# Reshaping a minibinder against an Amaricoccus BLUF domain protein

A phenylalanine projects from a helix of the target, a BLUF domain-containing protein from Amaricoccus, offering a broad aromatic surface between a loop and a pair of arginines. A helical minibinder of 64 residues is modelled across this site. All structures and changes in binding described here are computed, not measured.

Target sequence: MVVWRPEASLIQLVFTCGGGQNLTPDALQVLVDDLGRANARAKLTGLLLRQGDSFYGVLEGSERRMLARVESMISDPRLGGVRVLKEEAIAQRRFGNWSFGALPAVHQASNAAEDFIIRLAQRKR

Starting binder: MSLEELIERAFEIAHNVFREKIGSSPEEVERDVEIAMMFVIEMVEEGKEPTEENFEEFLERLRR

This is the structural model for those sequences.
Amino acid sequence: MVVWRPEASLIQLVFTCGGGQNLTPDALQVLVDDLGRANARAKLTGLLLRQGDSFYGVLEGSERRMLARVESMISDPRLGGVRVLKEEAIAQRRFGNWSFGALPAVHQASNAAEDFIIRLAQRKR
Amino acid sequence: MSLEELIERAFEIAHNVFREKIGSSPEEVERDVEIAMMFVIEMVEEGKEPTEENFEEFLERLRR
Repeated sequence: MVVWRPEASLIQLVFTCGGGQNLTPDALQVLVDDLGRANARAKLTGLLLRQGDSFYGVLEGSERRMLARVESMISDPRLGGVRVLKEEAIAQRRFGNWSFGALPAVHQASNAAEDFIIRLAQRKR
Repeated sequence: MSLEELIERAFEIAHNVFREKIGSSPEEVERDVEIAMMFVIEMVEEGKEPTEENFEEFLERLRR
């Protein structure tokens, strides 16, 4: 395991991934429930937003637990390639739990949703 | 209001205002969504509850 800082306890990771294509509403709910349980077990907080075929997310927690969860997500066939947008050591969590939501649909993916999730992740509260 | 509730409410407000524009093109929908995202960020950063009034004021500032 790679330690970012010897004494840092919390990391925030902002990421995007695919995998929303061809999901039925039921399959999406199963995926969201599975992710929520896994994140709760790992004591990760954050937010996941779906727009079209893409997901945009924030996870916060210990580096060790984060690495394990990211590795698990990369291996999940329901998720298309995970791409890290930003990684940052934080002094305290900015999200109180883990939750899921949606962004309004657009015709094609753009940087707007990536910028949006980064801005939410960087908010002071 | 939780962050998730604020986001949902802000997009609902923006959607209702933009929905009154019958016949929006795909490009207009993309711009409207981006404007709504900017509104959400402003409400979150200012610690304000989203309202139609706040959204209309935001739109006026955005138009120059």

The binder's second helix lays Met37, Val40 and Ile41 against that phenylalanine, target Phe116, while its first helix reaches the neighbouring strands. Every substitution is in the binder, and each variant is built on and compared with the best design so far.

## Phenylalanine in place of His15, alanine in place of Glu20, tyrosine in place of Val29

Predicted binding is improved, and all three substitutions carry forward. Where Val29 only grazes target Ala105, Tyr29 hydrogen bonds to its backbone, and binder Glu30 gains a bond to the backbone of target His107. Phe15 brushes target Pro104, while position 20 stays out of contact. Better engagement of the loop may explain the gain, but no single substitution can be credited.

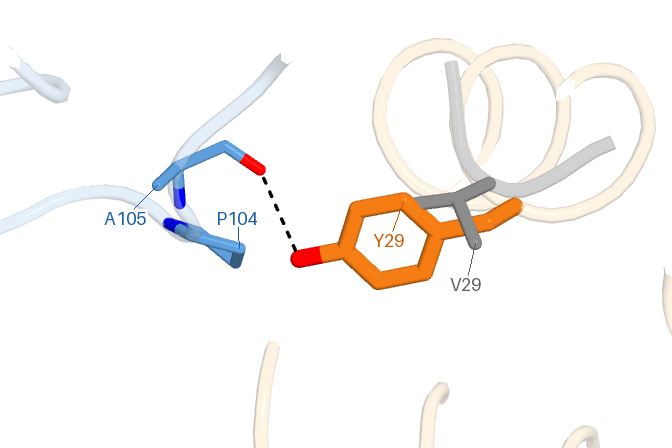
Tyrosine (orange) in place of Val29 (gray), with target Pro104 and Ala105 (blue). In every panel, a dashed line is a polar contact in that particular model; the discussion ignores those that don't recur across predictions.

## Threonine in place of Ile7, arginine in place of Tyr29, isoleucine in place of Glu34

Computed binding drops steeply, and no reliable pose emerges. Ile7 lies lightly against a cluster of target leucines, Tyr29 bonds to target Ala105, and Glu34 rests on target Ala112. Disturbing any of these could be responsible.

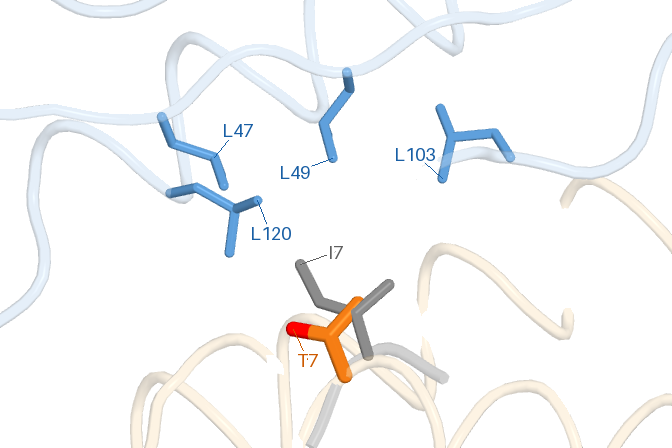
Threonine in place of Ile7, with target Leu47, Leu49, Leu103 and Leu120.

## Glutamate in place of Leu3, tyrosine in place of Val40, glutamine in place of Glu45

This variant underperforms badly in silico. Glu3 trades leucine's packing on target Phe95 and Arg123 for a salt bridge to Arg123, and Tyr40 reaches target Leu120 as well as Phe116. Gln45 loses the salt bridge to target Arg119. The new contacts apparently cannot repay the losses.

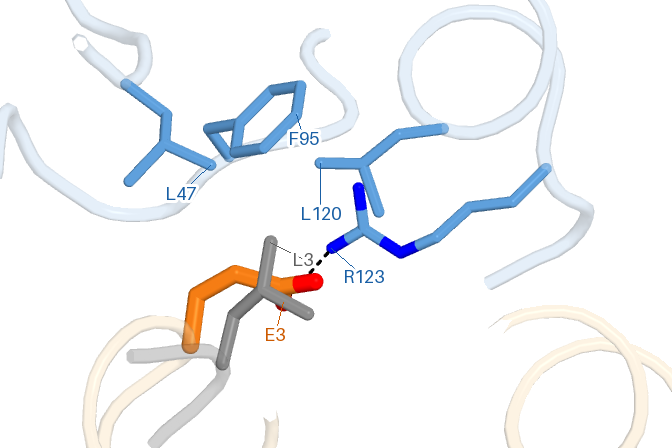
Glutamate in place of Leu3, with target Phe95 and Arg123.

## Lysine in place of Arg61

Predicted binding is essentially unchanged, so Arg61 stays. Neither side chain makes lasting contact with the target from the third helix, and the positive charge is preserved.

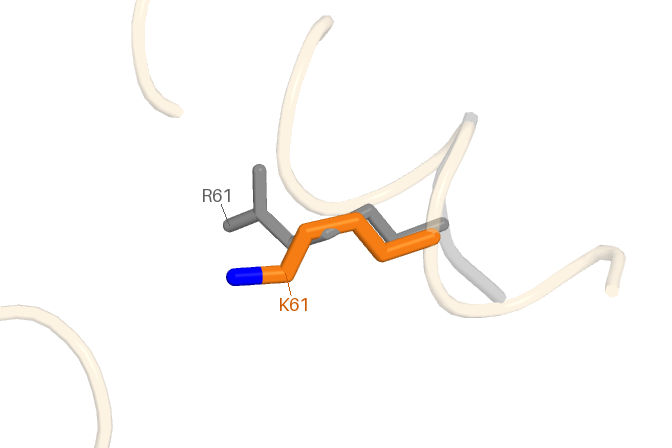
Lysine in place of Arg61, with no target residue close enough to draw.

## Threonine in place of Glu4, lysine in place of Ile7, phenylalanine in place of Met37

These substitutions are predicted to weaken binding greatly, leaving the binder's placement uncertain. They remove the glutamate that hydrogen bonds to target Ser99, put a charge beside the target's leucines and add bulk near its Phe116. Their effects cannot be separated here.

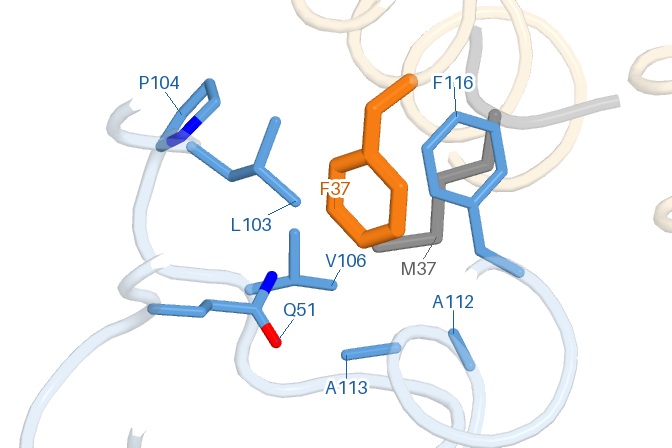
Phenylalanine in place of Met37, with target Ala112, Ala113 and Phe116.

## Leucine in place of Val33

Computed binding holds about level, and valine is kept. Val33 touches target Pro104 and Val106, whereas Leu33 keeps only Pro104, with small gains and losses elsewhere. Either aliphatic side chain seems adequate beside this nonpolar stretch of loop.

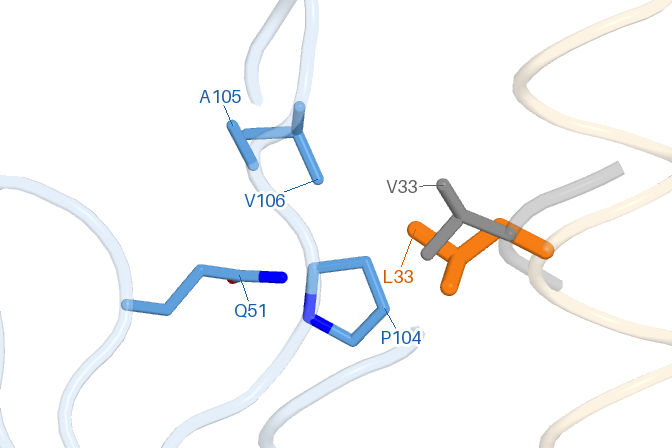
Leucine in place of Val33, with target Pro104 and Val106.

## Glutamine in place of Glu45

Predicted binding is reduced. Glu45 forms a salt bridge with target Arg119, which the neutral Gln45 hardly reaches. Since the two side chains are similar in size, the negative charge is probably what matters.

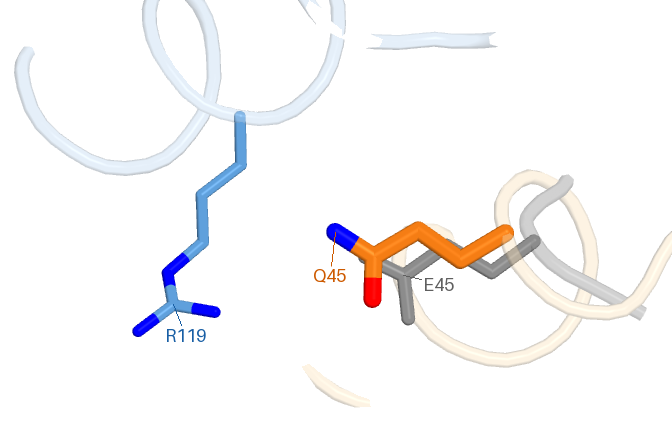
Glutamine in place of Glu45, with target Arg119.

## Tyrosine in place of Phe11, glycine in place of Glu30, aspartate in place of Met37

Computed binding goes down, and the binder shifts on the target. Tyr11 adds contact with target Val106, but Gly30 gives up glutamate's hold on Val106 and His107. Asp37 hydrogen bonds to target His107 while abandoning Ala112 and Ala113. Lost packing is a plausible cause, as is glycine's tendency to loosen a helix.

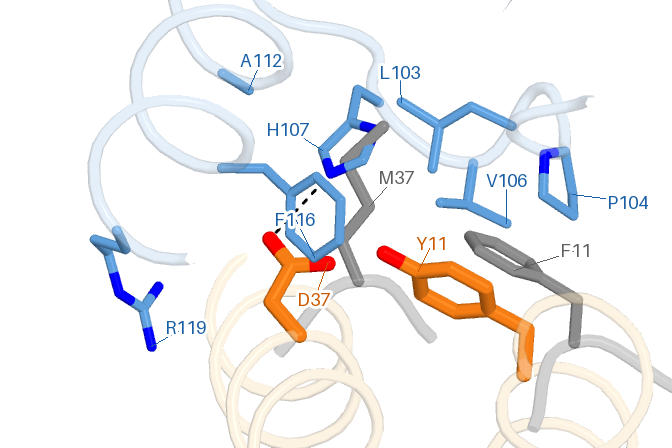
Aspartate in place of Met37 and tyrosine in place of Phe11, with target Val106, His107 and Phe116.

## Tyrosine in place of Leu3, tyrosine in place of Glu4, alanine in place of Tyr29

Predicted binding is sharply reduced. Tyr3 leaves target Arg123 and hydrogen bonds to Arg94 and the Leu120 backbone. Tyr4 exchanges the bond to target Ser99 for one to the Phe100 backbone, while Ala29 loses touch with the loop. Extra hydrogen bonds evidently do not guarantee a better fit.

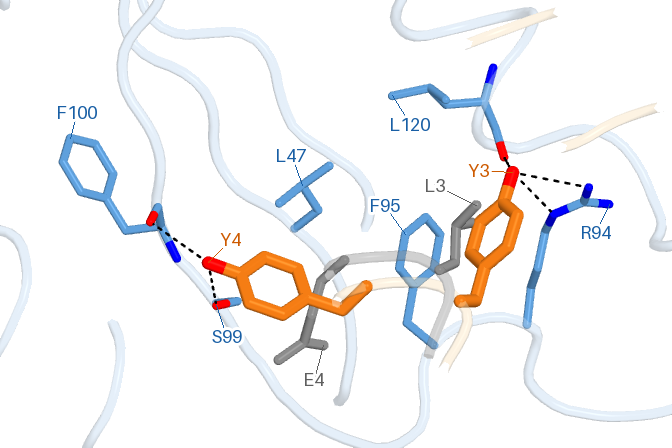
Tyrosines in place of Leu3 and Glu4, with target Arg94, Phe95, Ser99 and Phe100.

## Proline in place of Phe15

The variant falls far behind in silico. Phe15 only skims target Pro104, yet without it the pose moves and binder Glu30 loses its bond to the target loop. Proline lacks the backbone hydrogen that a helix needs, so it probably distorts the first helix.

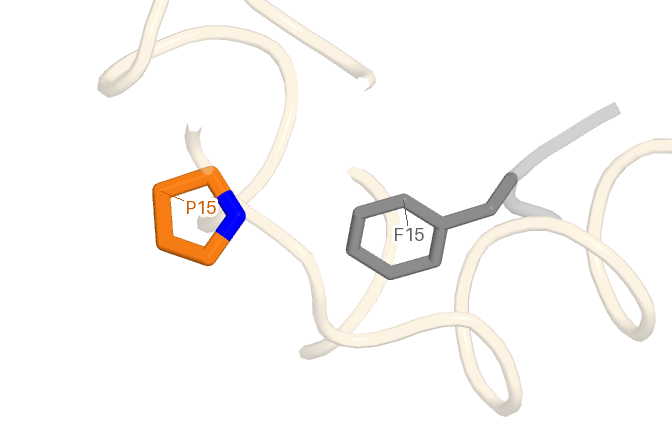
Proline in place of Phe15, with no target residue close enough to draw.

## Phenylalanine in place of Met37

This substitution is predicted to weaken binding. The ring keeps methionine's contacts with target Ala112, Ala113 and Phe116 and adds Leu103, but binder Tyr29 and Glu30 each lose a contact with the loop. Flexible methionine may fit this space without displacing its neighbours.

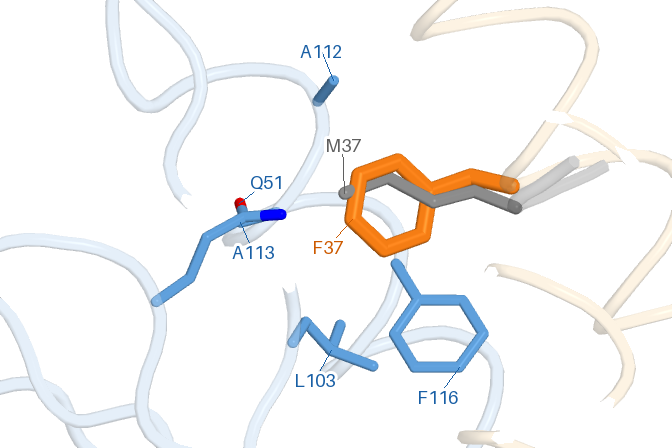
Phenylalanine in place of Met37, with target Leu103, Ala112, Ala113 and Phe116.

## Phenylalanine in place of Leu3

Computed binding goes down steeply. Phe3 retains target Phe95 and Arg123 and adds Leu47 and Leu120, so the contacts do not explain the loss. Every replacement at this position has come with a large predicted decline, suggesting that leucine's size and shape suit it.

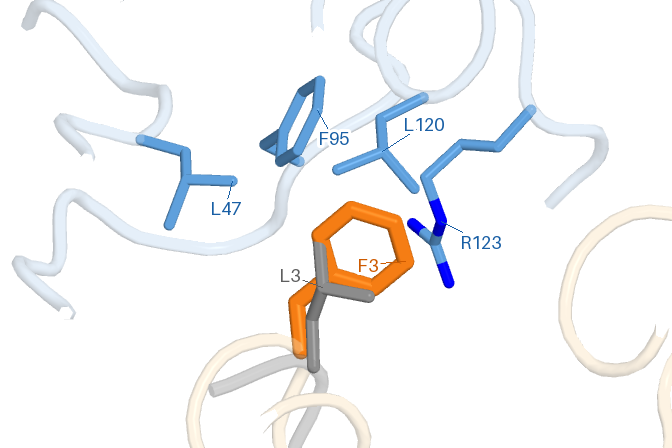
Phenylalanine in place of Leu3, with target Leu47, Phe95, Leu120 and Arg123.

## Tyrosine in place of Phe11

Predicted binding is greatly reduced. The ring still lies on target Leu103 and Pro104 and now meets Phe116, but binder Glu30 and Glu45 lose their bonds to target His107 and Arg119. The hydroxyl may be awkward on this nonpolar surface, although the earlier variant containing Tyr11 lost less in its shifted pose.

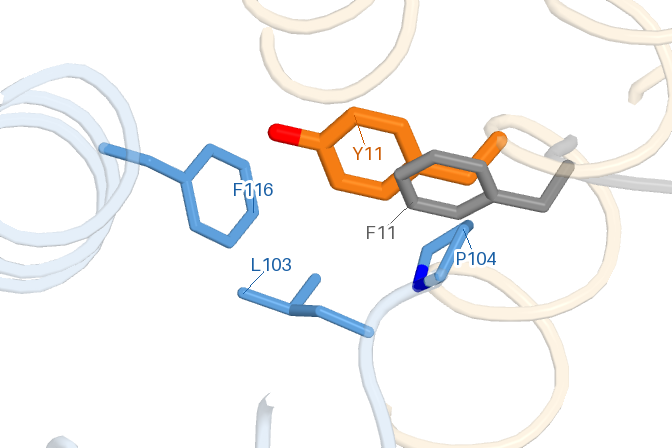
Tyrosine in place of Phe11, with target Leu103, Pro104 and Phe116.

## Aspartate in place of Glu30

This variant outperforms in silico and becomes the best design so far. Asp30 keeps glutamate's contacts with target Val106 and His107, and adds hydrogen bonds to the His107 side chain and Gln108 backbone. Binder Tyr29 gives up its bond to target Ala105 and rests on His107. The shorter side chain seems to position the same charge better against the loop.

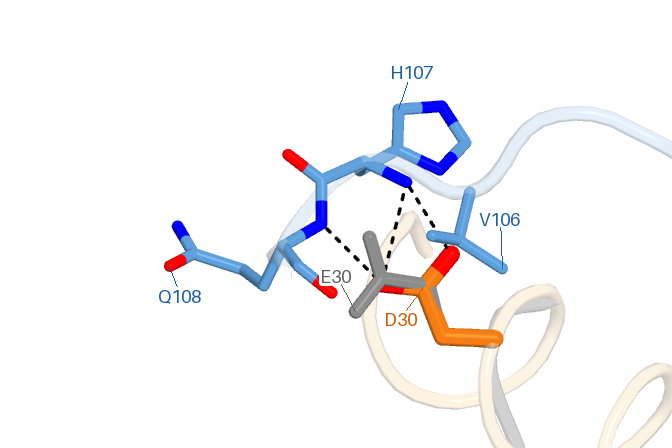
Aspartate in place of Glu30, with target Val106, His107 and Gln108.

## Serine in place of Val33

Computed binding falls a long way. Ser33 touches target Pro104 instead of Val106, and binder Leu3, Ile7 and Met37 each lose some packing. Since leucine was tolerated, this position probably needs nonpolar bulk that small, polar serine cannot supply.

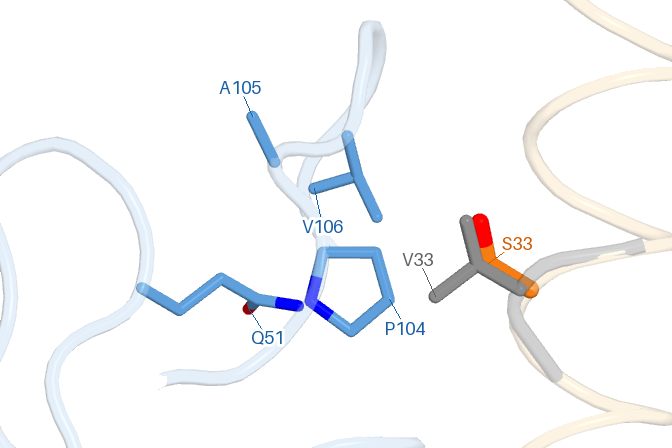
Serine in place of Val33, with target Pro104 and Val106.

## Glutamate in place of Asp30, valine in place of Ile41, arginine in place of Glu45

Together these are predicted to weaken binding severely. Glu30 forfeits aspartate's extra hydrogen bonds, the shorter Val41 no longer reaches target Leu120, and Arg45 sets a positive charge beside target Arg119. The changes at 30 and 45 both run against preferences seen in single substitutions.

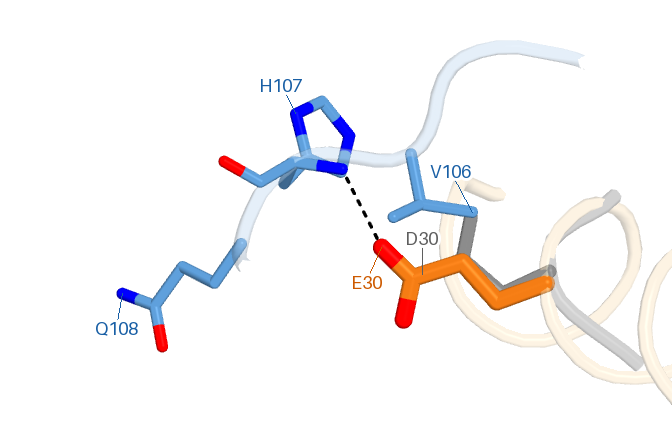
Glutamate in place of Asp30, with target Val106, His107 and Gln108.

## Valine in place of Tyr29, alanine in place of Asp30, alanine in place of Met37

The variant underperforms heavily in silico, with no dependable pose. Smaller side chains replace those that meet target His107 and the helix around Phe116, probably weakening both footholds at once.

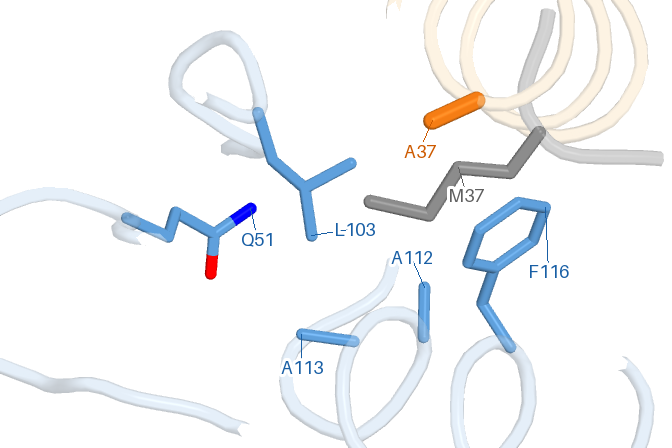
Alanine in place of Met37, with target Ala112, Ala113 and Phe116.

## Glutamine in place of Ile7

Computed binding goes down sharply, and the binder cannot be placed with confidence. Ile7 rests against target Leu49, amid leucines that offer an amide no side-chain hydrogen bonds. Threonine and lysine here also accompanied uncertain poses, suggesting that this modest contact needs to stay nonpolar.

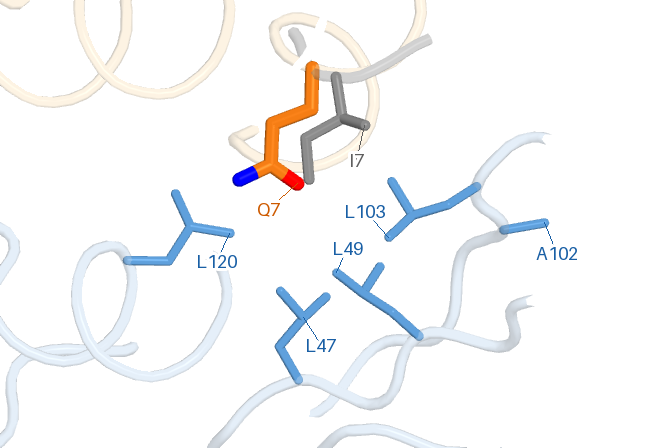
Glutamine in place of Ile7, with target Leu47, Leu49, Leu103 and Leu120.

## What the target wants from a binder

The best design overall carries Phe15, Ala20, Tyr29 and Asp30. It is predicted to bind much more strongly than the starting design, with a confidently modelled interface.

Final binder: MSLEELIERAFEIAFNVFRAKIGSSPEEYDRDVEIAMMFVIEMVEEGKEPTEENFEEFLERLRR

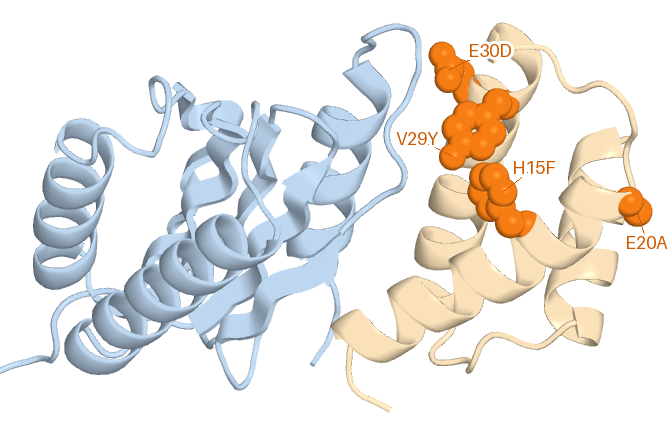
The final complex, with the target pale blue, the binder pale orange and the substituted side chains as orange spheres.

The predictions favor a nonpolar core of closely matched side chains. On the binder's first helix, that means Leu3 against target Phe95, Ile7 against Leu49, and Phe11 against Leu103 and Pro104. On the second, it means valine or leucine at 33 beside the target loop, and flexible Met37, with Val40 and Ile41, around target Phe116.

At the edges, they favor a short acidic side chain at binder position 30 for target His107 and Gln108, and a negative charge at 45 for target Arg119. Tyr29 also meets the loop, though its contribution is never isolated.

They disfavor polar side chains at binder positions 7 and 33, aromatic rings at 3 and 37, tyrosine at 11, proline within the first helix, and loss of the negative charge at 45.